The target, a FAS1-like dehydratase domain-containing protein from Cystobacterineae: MALDPKFVGRAYGPFTYEIGREKLREFSLILGGSVPSAGTFGEPPEHVSPLLYSQEAAQAGPYGDVIAFPSFAVVFAIRPFSAAIADPELGVDRVRLVHGEQELEFLGVMRPGDVLTTTGSITELYRKAGMDFLVVTTETRNAKGEPVVRGVWTAVIRPA

The starting design, a 74-residue minibinder: MHLKLILNSDGGATAINKQGESVDIPADQYASPRTKAEFAKLIGTDDAEFVEFMLAEIKRAVELDPMLPRELAQ

Predicted structure:
Amino acid sequence: MALDPKFVGRAYGPFTYEIGREKLREFSLILGGSVPSAGTFGEPPEHVSPLLYSQEAAQAGPYGDVIAFPSFAVVFAIRPFSAAIADPELGVDRVRLVHGEQELEFLGVMRPGDVLTTTGSITELYRKAGMDFLVVTTETRNAKGEPVVRGVWTAVIRPA
Amino acid sequence: MHLKLILNSDGGATAINKQGESVDIPADQYASPRTKAEFAKLIGTDDAEFVEFMLAEIKRAVELDPMLPRELAQ
Repeated sequence: MALDPKFVGRAYGPFTYEIGREKLREFSLILGGSVPSAGTFGEPPEHVSPLLYSQEAAQAGPYGDVIAFPSFAVVFAIRPFSAAIADPELGVDRVRLVHGEQELEFLGVMRPGDVLTTTGSITELYRKAGMDFLVVTTETRNAKGEPVVRGVWTAVIRPA
Repeated sequence: MHLKLILNSDGGATAINKQGESVDIPADQYASPRTKAEFAKLIGTDDAEFVEFMLAEIKRAVELDPMLPRELAQ
């Protein structure tokens, strides 16, 4: 099914996310090591810096606390793109997603306790070379209204 | 503080600093000495552990499946 360009400008959000210290620790442990089998979840991998999971080590480090890192930012910044993919009116068939690209611009440091708000909209919908292109642009702001992450999320979809 | 990342589903990445300088990172070069040196210069640090941490995190961000928001969005 071809994506209808009338949906350009459709907005998704706002989505609110509070950065939890425990959630940052859990996320860094999962990403830094193997997916746990039953009974082994939570042990820190040897190659993951303590700055990512220890408040004591992070407080001694260059930022003075545990900070959100690039892979973690995807957790909250992707929300408008995910909503567009799931939008039944748009009609995206996830089985036919064949390629993607993400552009993430980090404008500020994010710390535990920060409350972040992400908004986004479809900025491009077009067909090229027999493929459909869906582009969602996002912006994440802190509680002061300052942008901390901007994203451009591109999906390439094979038509039916 | 201003770092731009272009993450590609083929495993590669490009990092771009505030001045517009960039480092291209092929999918298999996140740990190479050349990439570490170029990235360190890009972000203006001599902290080798921080450079290794950031490159690993960029690699992880690429390896997440951003086109299928299932496990990571929950």

The site had two parts. A target strand running from Leu97 to Phe106 offered backbone hydrogen bonds to the binder's first strand. Beside it, the binder's second helix lay across a largely hydrophobic target surface that included Leu52, Phe69, Pro70, Ile78 and Phe81, with Ser71 as a polar point among them.

All structures and effects described here were computed predictions, unverified by experiment. Each trial was compared with the template, meaning the best design up to that point, which at first was the starting design.

## Trial 1: E57Q

The predicted effect of E57Q on binding was essentially null. In the binder's second helix, glutamine rested against the target's Phe69 and hydrogen-bonded to Ser71, just as glutamate had. The charge seemed dispensable in this setting, and the template kept Glu57.

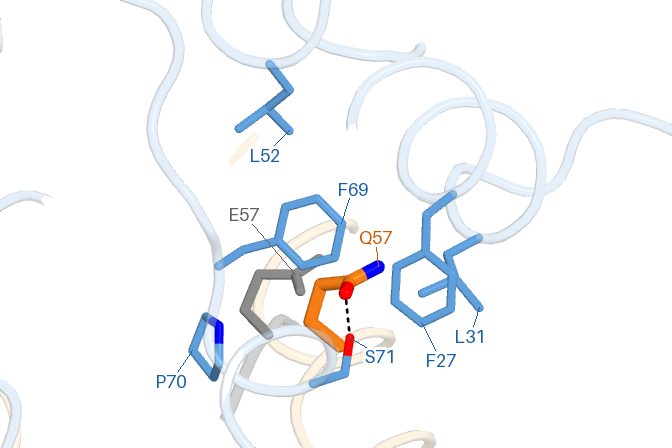
E57Q, with the old side chain in gray, the new one in orange, and target residues including Phe69 and Ser71 in blue. Dashes in these pictures mark polar contacts in a single prediction; only those that persist from model to model count as bonds in the text.

## Trial 2: L5I

Given L5I, the binder was expected to bind about the same. The pose shifted, but this strand residue still touched the target's Pro70 and Phe106 and paired with the Leu104 backbone. Either branched hydrophobic side chain apparently fitted, and Leu5 stayed.

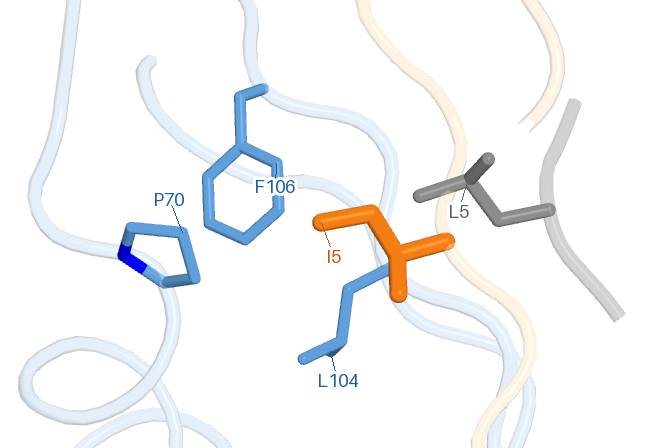
L5I beside the target's Pro70, Leu104 and Phe106.

## Trial 3: M1Q/E57M

With M1Q/E57M in place, modelled binding was worse. The binder's Met1 had only grazed the target around Leu107, whereas Glu57 had hydrogen-bonded to the target's Ser71, a role poorly suited to methionine. The variant could not be placed reliably, however, and neither change was isolated here.

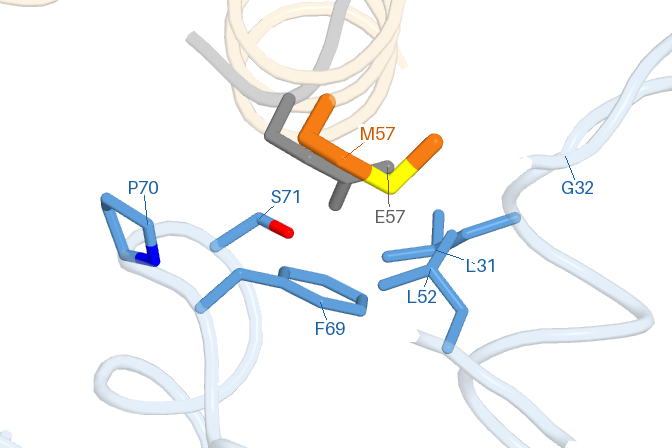
E57M among the target's Leu31, Phe69, Pro70 and Ser71.

## Trial 4: L3V/L5R

For L3V/L5R, the computed effect on binding was unfavorable, and no dependable pose emerged. The binder's Leu3 had contributed a backbone hydrogen bond, while Leu5 had set its side chain against the target's Pro70 and Phe106. A charge in that nonpolar spot was a plausible cause, though valine may have contributed.

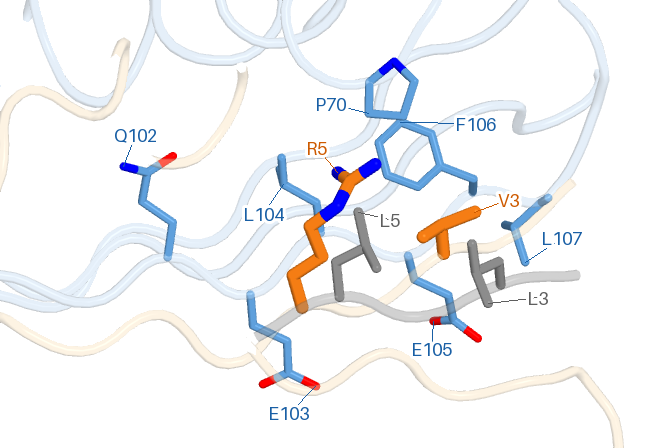
L3V/L5R laid onto the earlier design's pose, near the target's Pro70, Leu104 and Phe106.

## Trial 5: S9P

Given S9P, the binder was predicted to bind better, and this became the template. In the loop after the binder's first strand, serine had hydrogen-bonded to the target's His99 and Gly100. Proline gave up those bonds but still lay against Gly100, and the binder's Pro66 gained contact with His99. The contacts alone did not explain the improvement; proline may have stiffened the loop in a useful shape.

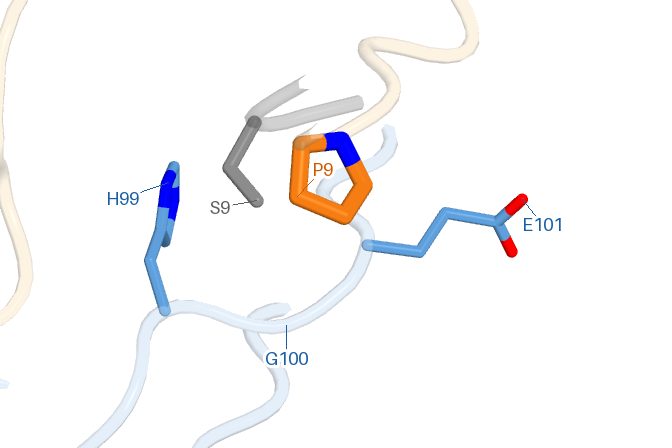
S9P beside the target's His99, Gly100 and Glu101.

## Trial 6: F53Y

With F53Y in place, expected binding was about the same. The ring on the binder's helix still met the target's Leu52 and Phe69, and now reached Ser49 too. The added hydroxyl brought no evident benefit, so Phe53 remained.

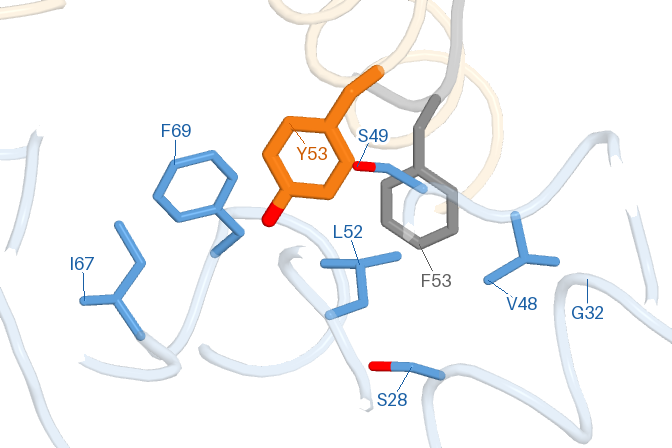
F53Y with the target's Ser49, Leu52 and Phe69.

## Trial 7: P66A

The modelled effect of P66A on binding was negligible. Proline had touched the target's Ile78 and His99, while alanine found no lasting partner. The pose shifted, bringing the binder's Asp65 and Pro69 against His99, which may have offset the loss. The template was unchanged.

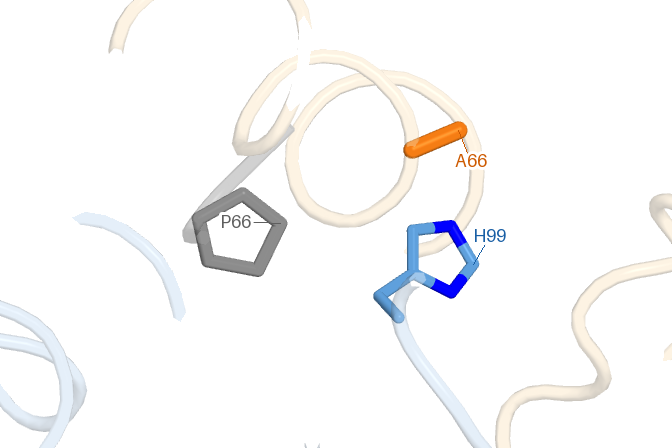
P66A near the target's His99, with the old binder laid onto the new pose.

## Trial 8: I58T/P69M

Given I58T/P69M, the binder was expected to bind better, and both changes entered the template. Binder position 58 only brushed the target's Pro70, before and after. Position 69 went from having no stable contact to lying against the target's Phe81, Leu97 and His99 in a shifted pose. Methionine offers a long hydrophobic side chain and suits a helix better than proline, making it the likelier contributor, but it was not tested alone.

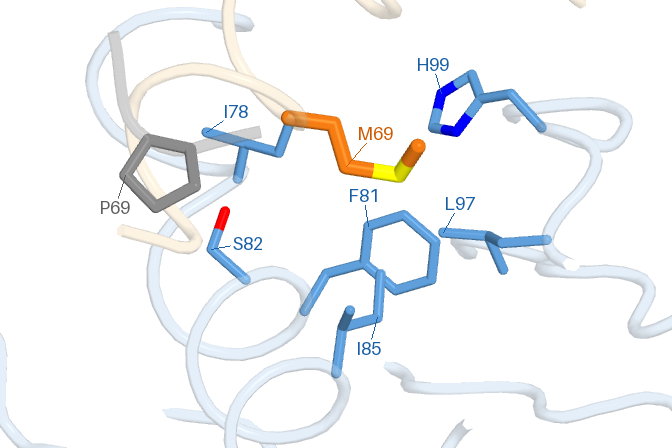
P69M among the target's Phe81, Leu97 and His99, with the old binder laid onto the new pose.

## Trial 9: E57Q

With E57Q in this template, predicted binding was worse. The binder's Glu57 now touched the target's Pro70 and hydrogen-bonded to both the backbone and side chain of Ser71. Glutamine kept only the side-chain bond and leaned on Phe69 instead. A change that had been harmless in trial 1 probably became costly because there was now a second bond to lose.

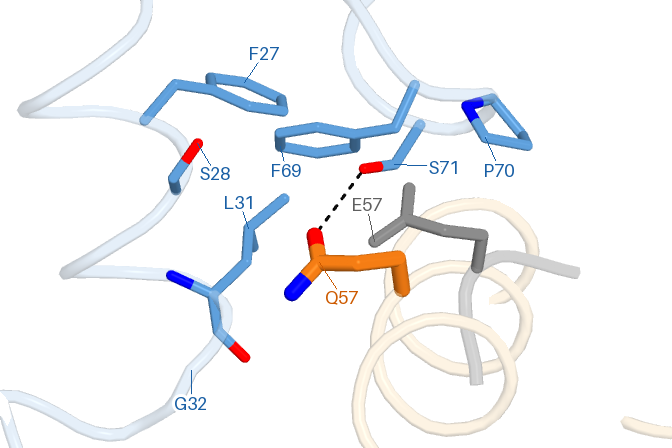
E57Q beside the target's Phe69, Pro70 and Ser71.

## Trial 10: L3V/L5S

For L3V/L5S, the predicted effect on binding was strongly unfavorable, and the variant's position on the target was uncertain. Small, polar serine would be a poor substitute for the binder's Leu5 against the target's Pro70 and Phe106. As in trial 4, the accompanying L3V prevented a clean attribution.

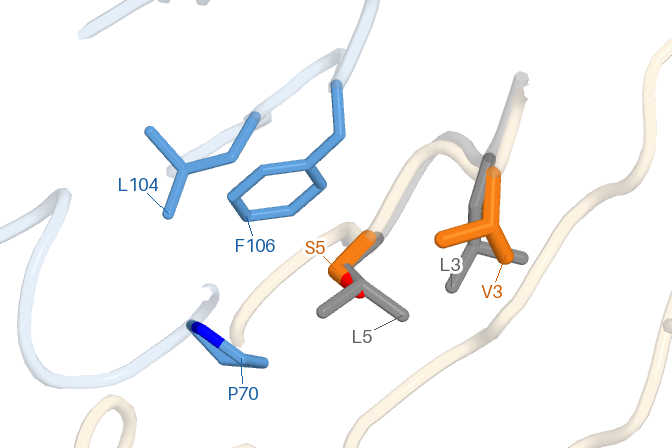
L3V/L5S laid onto the earlier design's pose, with the target's Pro70, Leu104 and Phe106.

## Trial 11: E57M

Given E57M alone, the binder was computed to bind worse. Methionine touched the target's Leu31 but lost the Pro70 contact and both hydrogen bonds to Ser71. A new hydrophobic contact apparently could not replace that polar anchor.

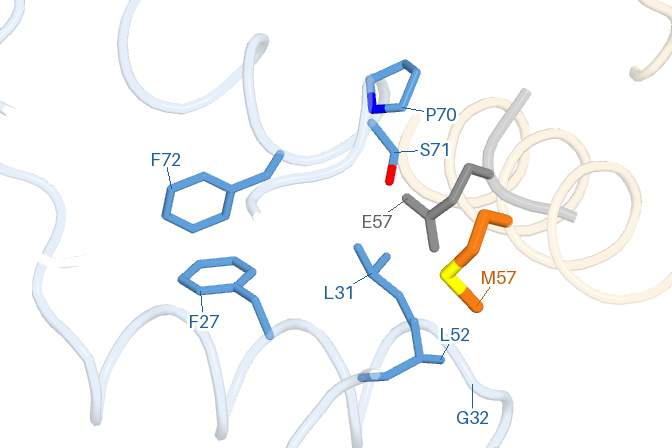
E57M near the target's Leu31, Pro70 and Ser71.

## Trial 12: R60Q

With R60Q in place, modelled binding was weaker. On the binder's helix, arginine had only skimmed the target's Ser71, and glutamine settled against Leu31, so the local contacts offered little explanation. Next door, the binder's Ala61 lost contact with the target's Pro70, perhaps a sign that the helix sat less well. Arg60 was retained.

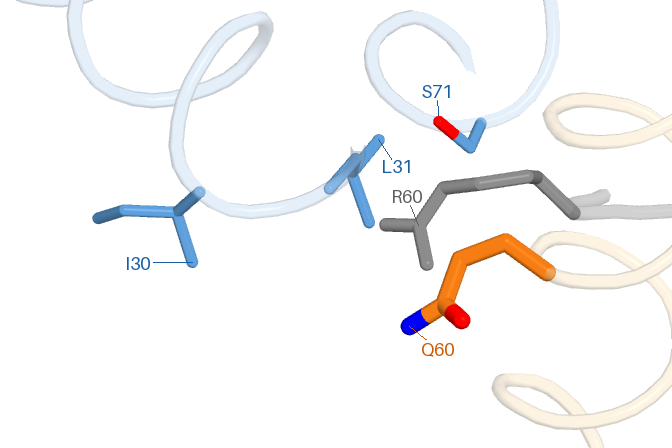
R60Q with the target's Ile30, Leu31 and Ser71.

## Trial 13: P66A

The computed effect of P66A on binding was favorable this time, and it joined the template. Both residues made only glancing contact with the target's His99, but the binder's Pro9 now met His99, and its Ala73 reached the target's Leu97. Removing a proline may have let the end of the helix settle. The contrast with trial 7 suggested that the benefit depended on I58T/P69M.

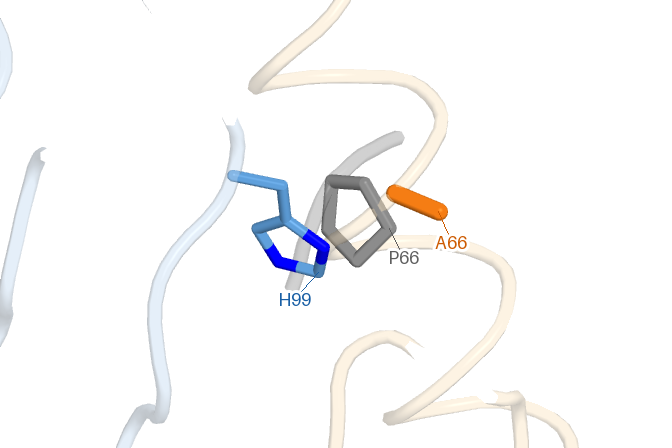
P66A beside the target's His99.

## Trial 14: E57M

Given E57M, the updated template was predicted to bind far worse. Methionine kept contact with the target's Phe69 but lost Pro70 and both bonds to Ser71, and the binder's Ala61 also came away from Pro70. This strengthened the inference that position 57 needed hydrogen bonding as well as bulk.

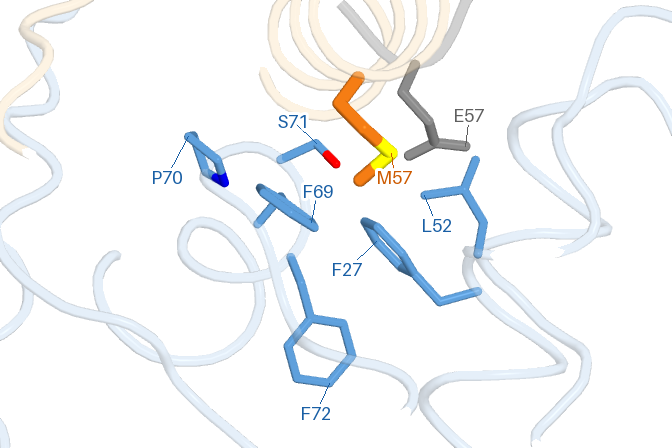
E57M among the target's Phe69, Pro70, Ser71 and Phe72.

## Trial 15: F53I

With F53I in place, computed binding was about the same. Isoleucine preserved the contacts with the target's Leu52 and Phe69 and added Ser49 and Leu51. Together with trial 6, this suggested that hydrophobic bulk sufficed here, with or without a ring. The template kept Phe53.

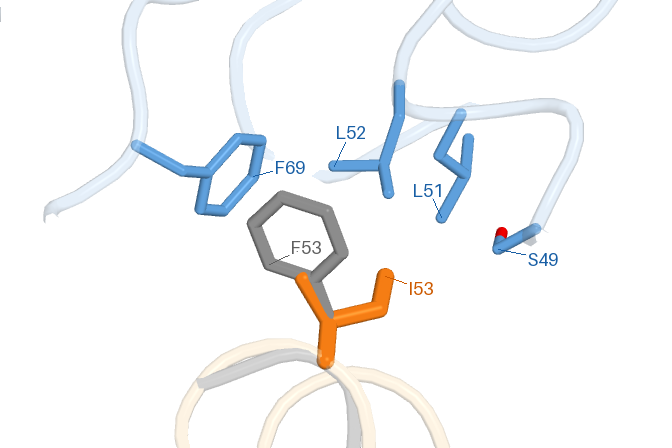
F53I near the target's Ser49, Leu51, Leu52 and Phe69, with the old binder laid onto the new pose.

## Trial 16: L5A/A73Y

For L5A/A73Y, the modelled effect on binding was strongly unfavorable. The binder's Ala5 still paired with the backbone of the target's Leu104 but no longer reached Pro70 or Phe106. At the helix end, Tyr73 spread over the target's Leu97, Val98 and His99, while the binder's Met69 lost Leu97. A gap beside the strand, crowding by tyrosine, or both could have been responsible.

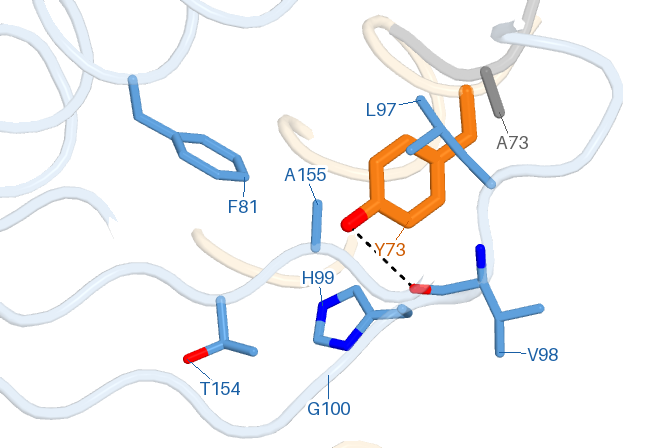
A73Y beside the target's Leu97, Val98 and His99.

## Trial 17: E57K/L68R

Given E57K/L68R, the binder was expected to bind far worse. Lysine reversed the charge at position 57 and traded both bonds to the target's Ser71 for one to the Leu31 backbone. Arginine kept leucine's contact with the target's Ile78 but brought a charge to that nonpolar residue. Either change could have been costly.

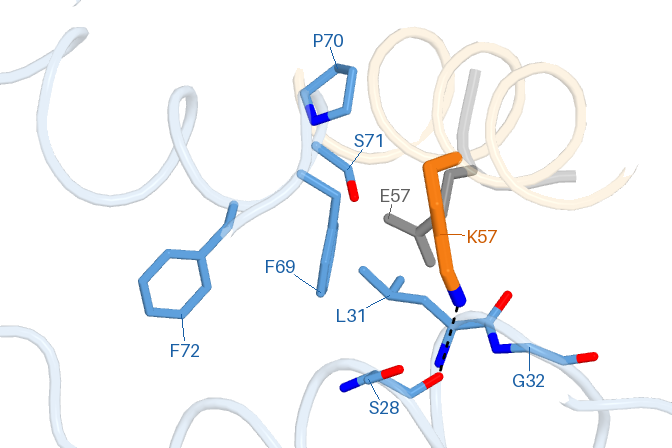
E57K with the target's Leu31, Phe69 and Ser71.

## Trial 18: F50L/E57Q

With F50L/E57Q in place, predicted binding was worse. The binder's Phe50 had rested on the target's Tyr63 and Ile67, where the smaller leucine made no consistent contact. Gln57 held both bonds to the target's Ser71 this time, though it lost Pro70. The decline might therefore have reflected lost packing at either position, or the missing charge.

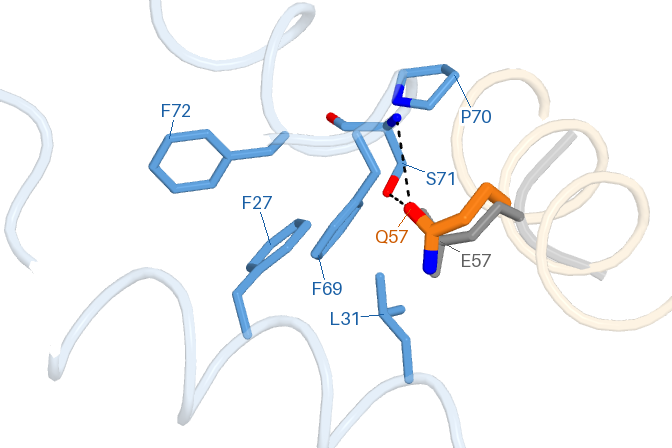
E57Q among the target's Phe69, Pro70 and Ser71.

## Trial 19: A66K

The predicted effect of A66K on binding was essentially null, and Ala66 stayed. Lysine, like alanine, scarcely reached the target's His99. Both suit a helix, which fitted the idea that the gain in trial 13 came from removing proline.

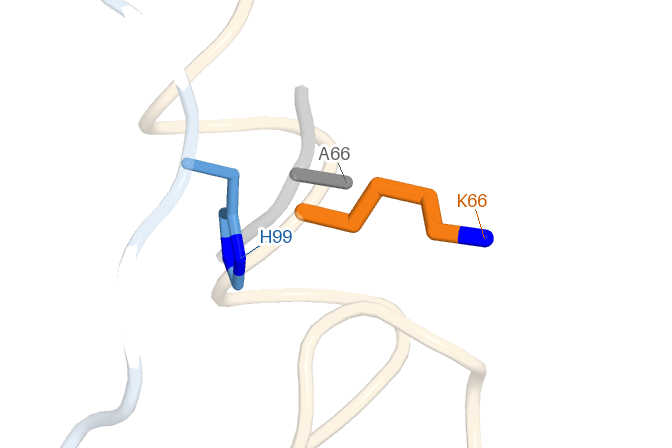
A66K near the target's His99.

## The best design and what the target favored

The best design was the template from trial 13, which carried S9P/I58T/P66A/P69M and was predicted to bind far better than the starting design.

Its sequence: MHLKLILNPDGGATAINKQGESVDIPADQYASPRTKAEFAKLIGTDDAEFVEFMLAETKRAVELDAMLMRELAQ

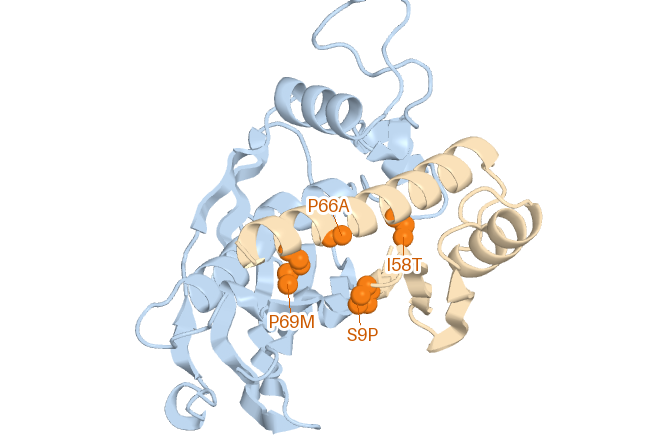
The whole final complex, with the target in pale blue, the binder in pale orange, and side chains that differ from the start as orange spheres.

The predictions favored a binder strand whose positions 3, 5 and 7 paired with the backbone of the target's Phe106, Leu104 and Gln102. Leucine or isoleucine at position 5 covered the target's Pro70 and Phe106, and proline outperformed serine at position 9. Variants with a small or charged residue at 5 fared worse, although each carried a second change.

On the binder's helix, the clearest preference was for glutamate at 57, hydrogen-bonded twice to the target's Ser71. Phenylalanine at 50 and arginine at 60 were worth keeping, while 53 accepted phenylalanine, tyrosine or isoleucine. Farther along, the favored design had no proline at 66 or 69, and laid the hydrophobic Leu68, Met69 and Leu72 across the target's Ile78, Phe81, Ile85 and Leu97. Its Asp65 hydrogen-bonded to the target's His99 and Gln102.

The predictions argued against methionine at 57, and against glutamine there once glutamate made both bonds. Lysine at 57, arginine at 68 and tyrosine at 73 were suspect, but only on the evidence of paired changes. Loss of contact between the binder's Ala61 and the target's Pro70 recurred in poorer variants, making it a useful warning sign even when a changed residue had found new contacts.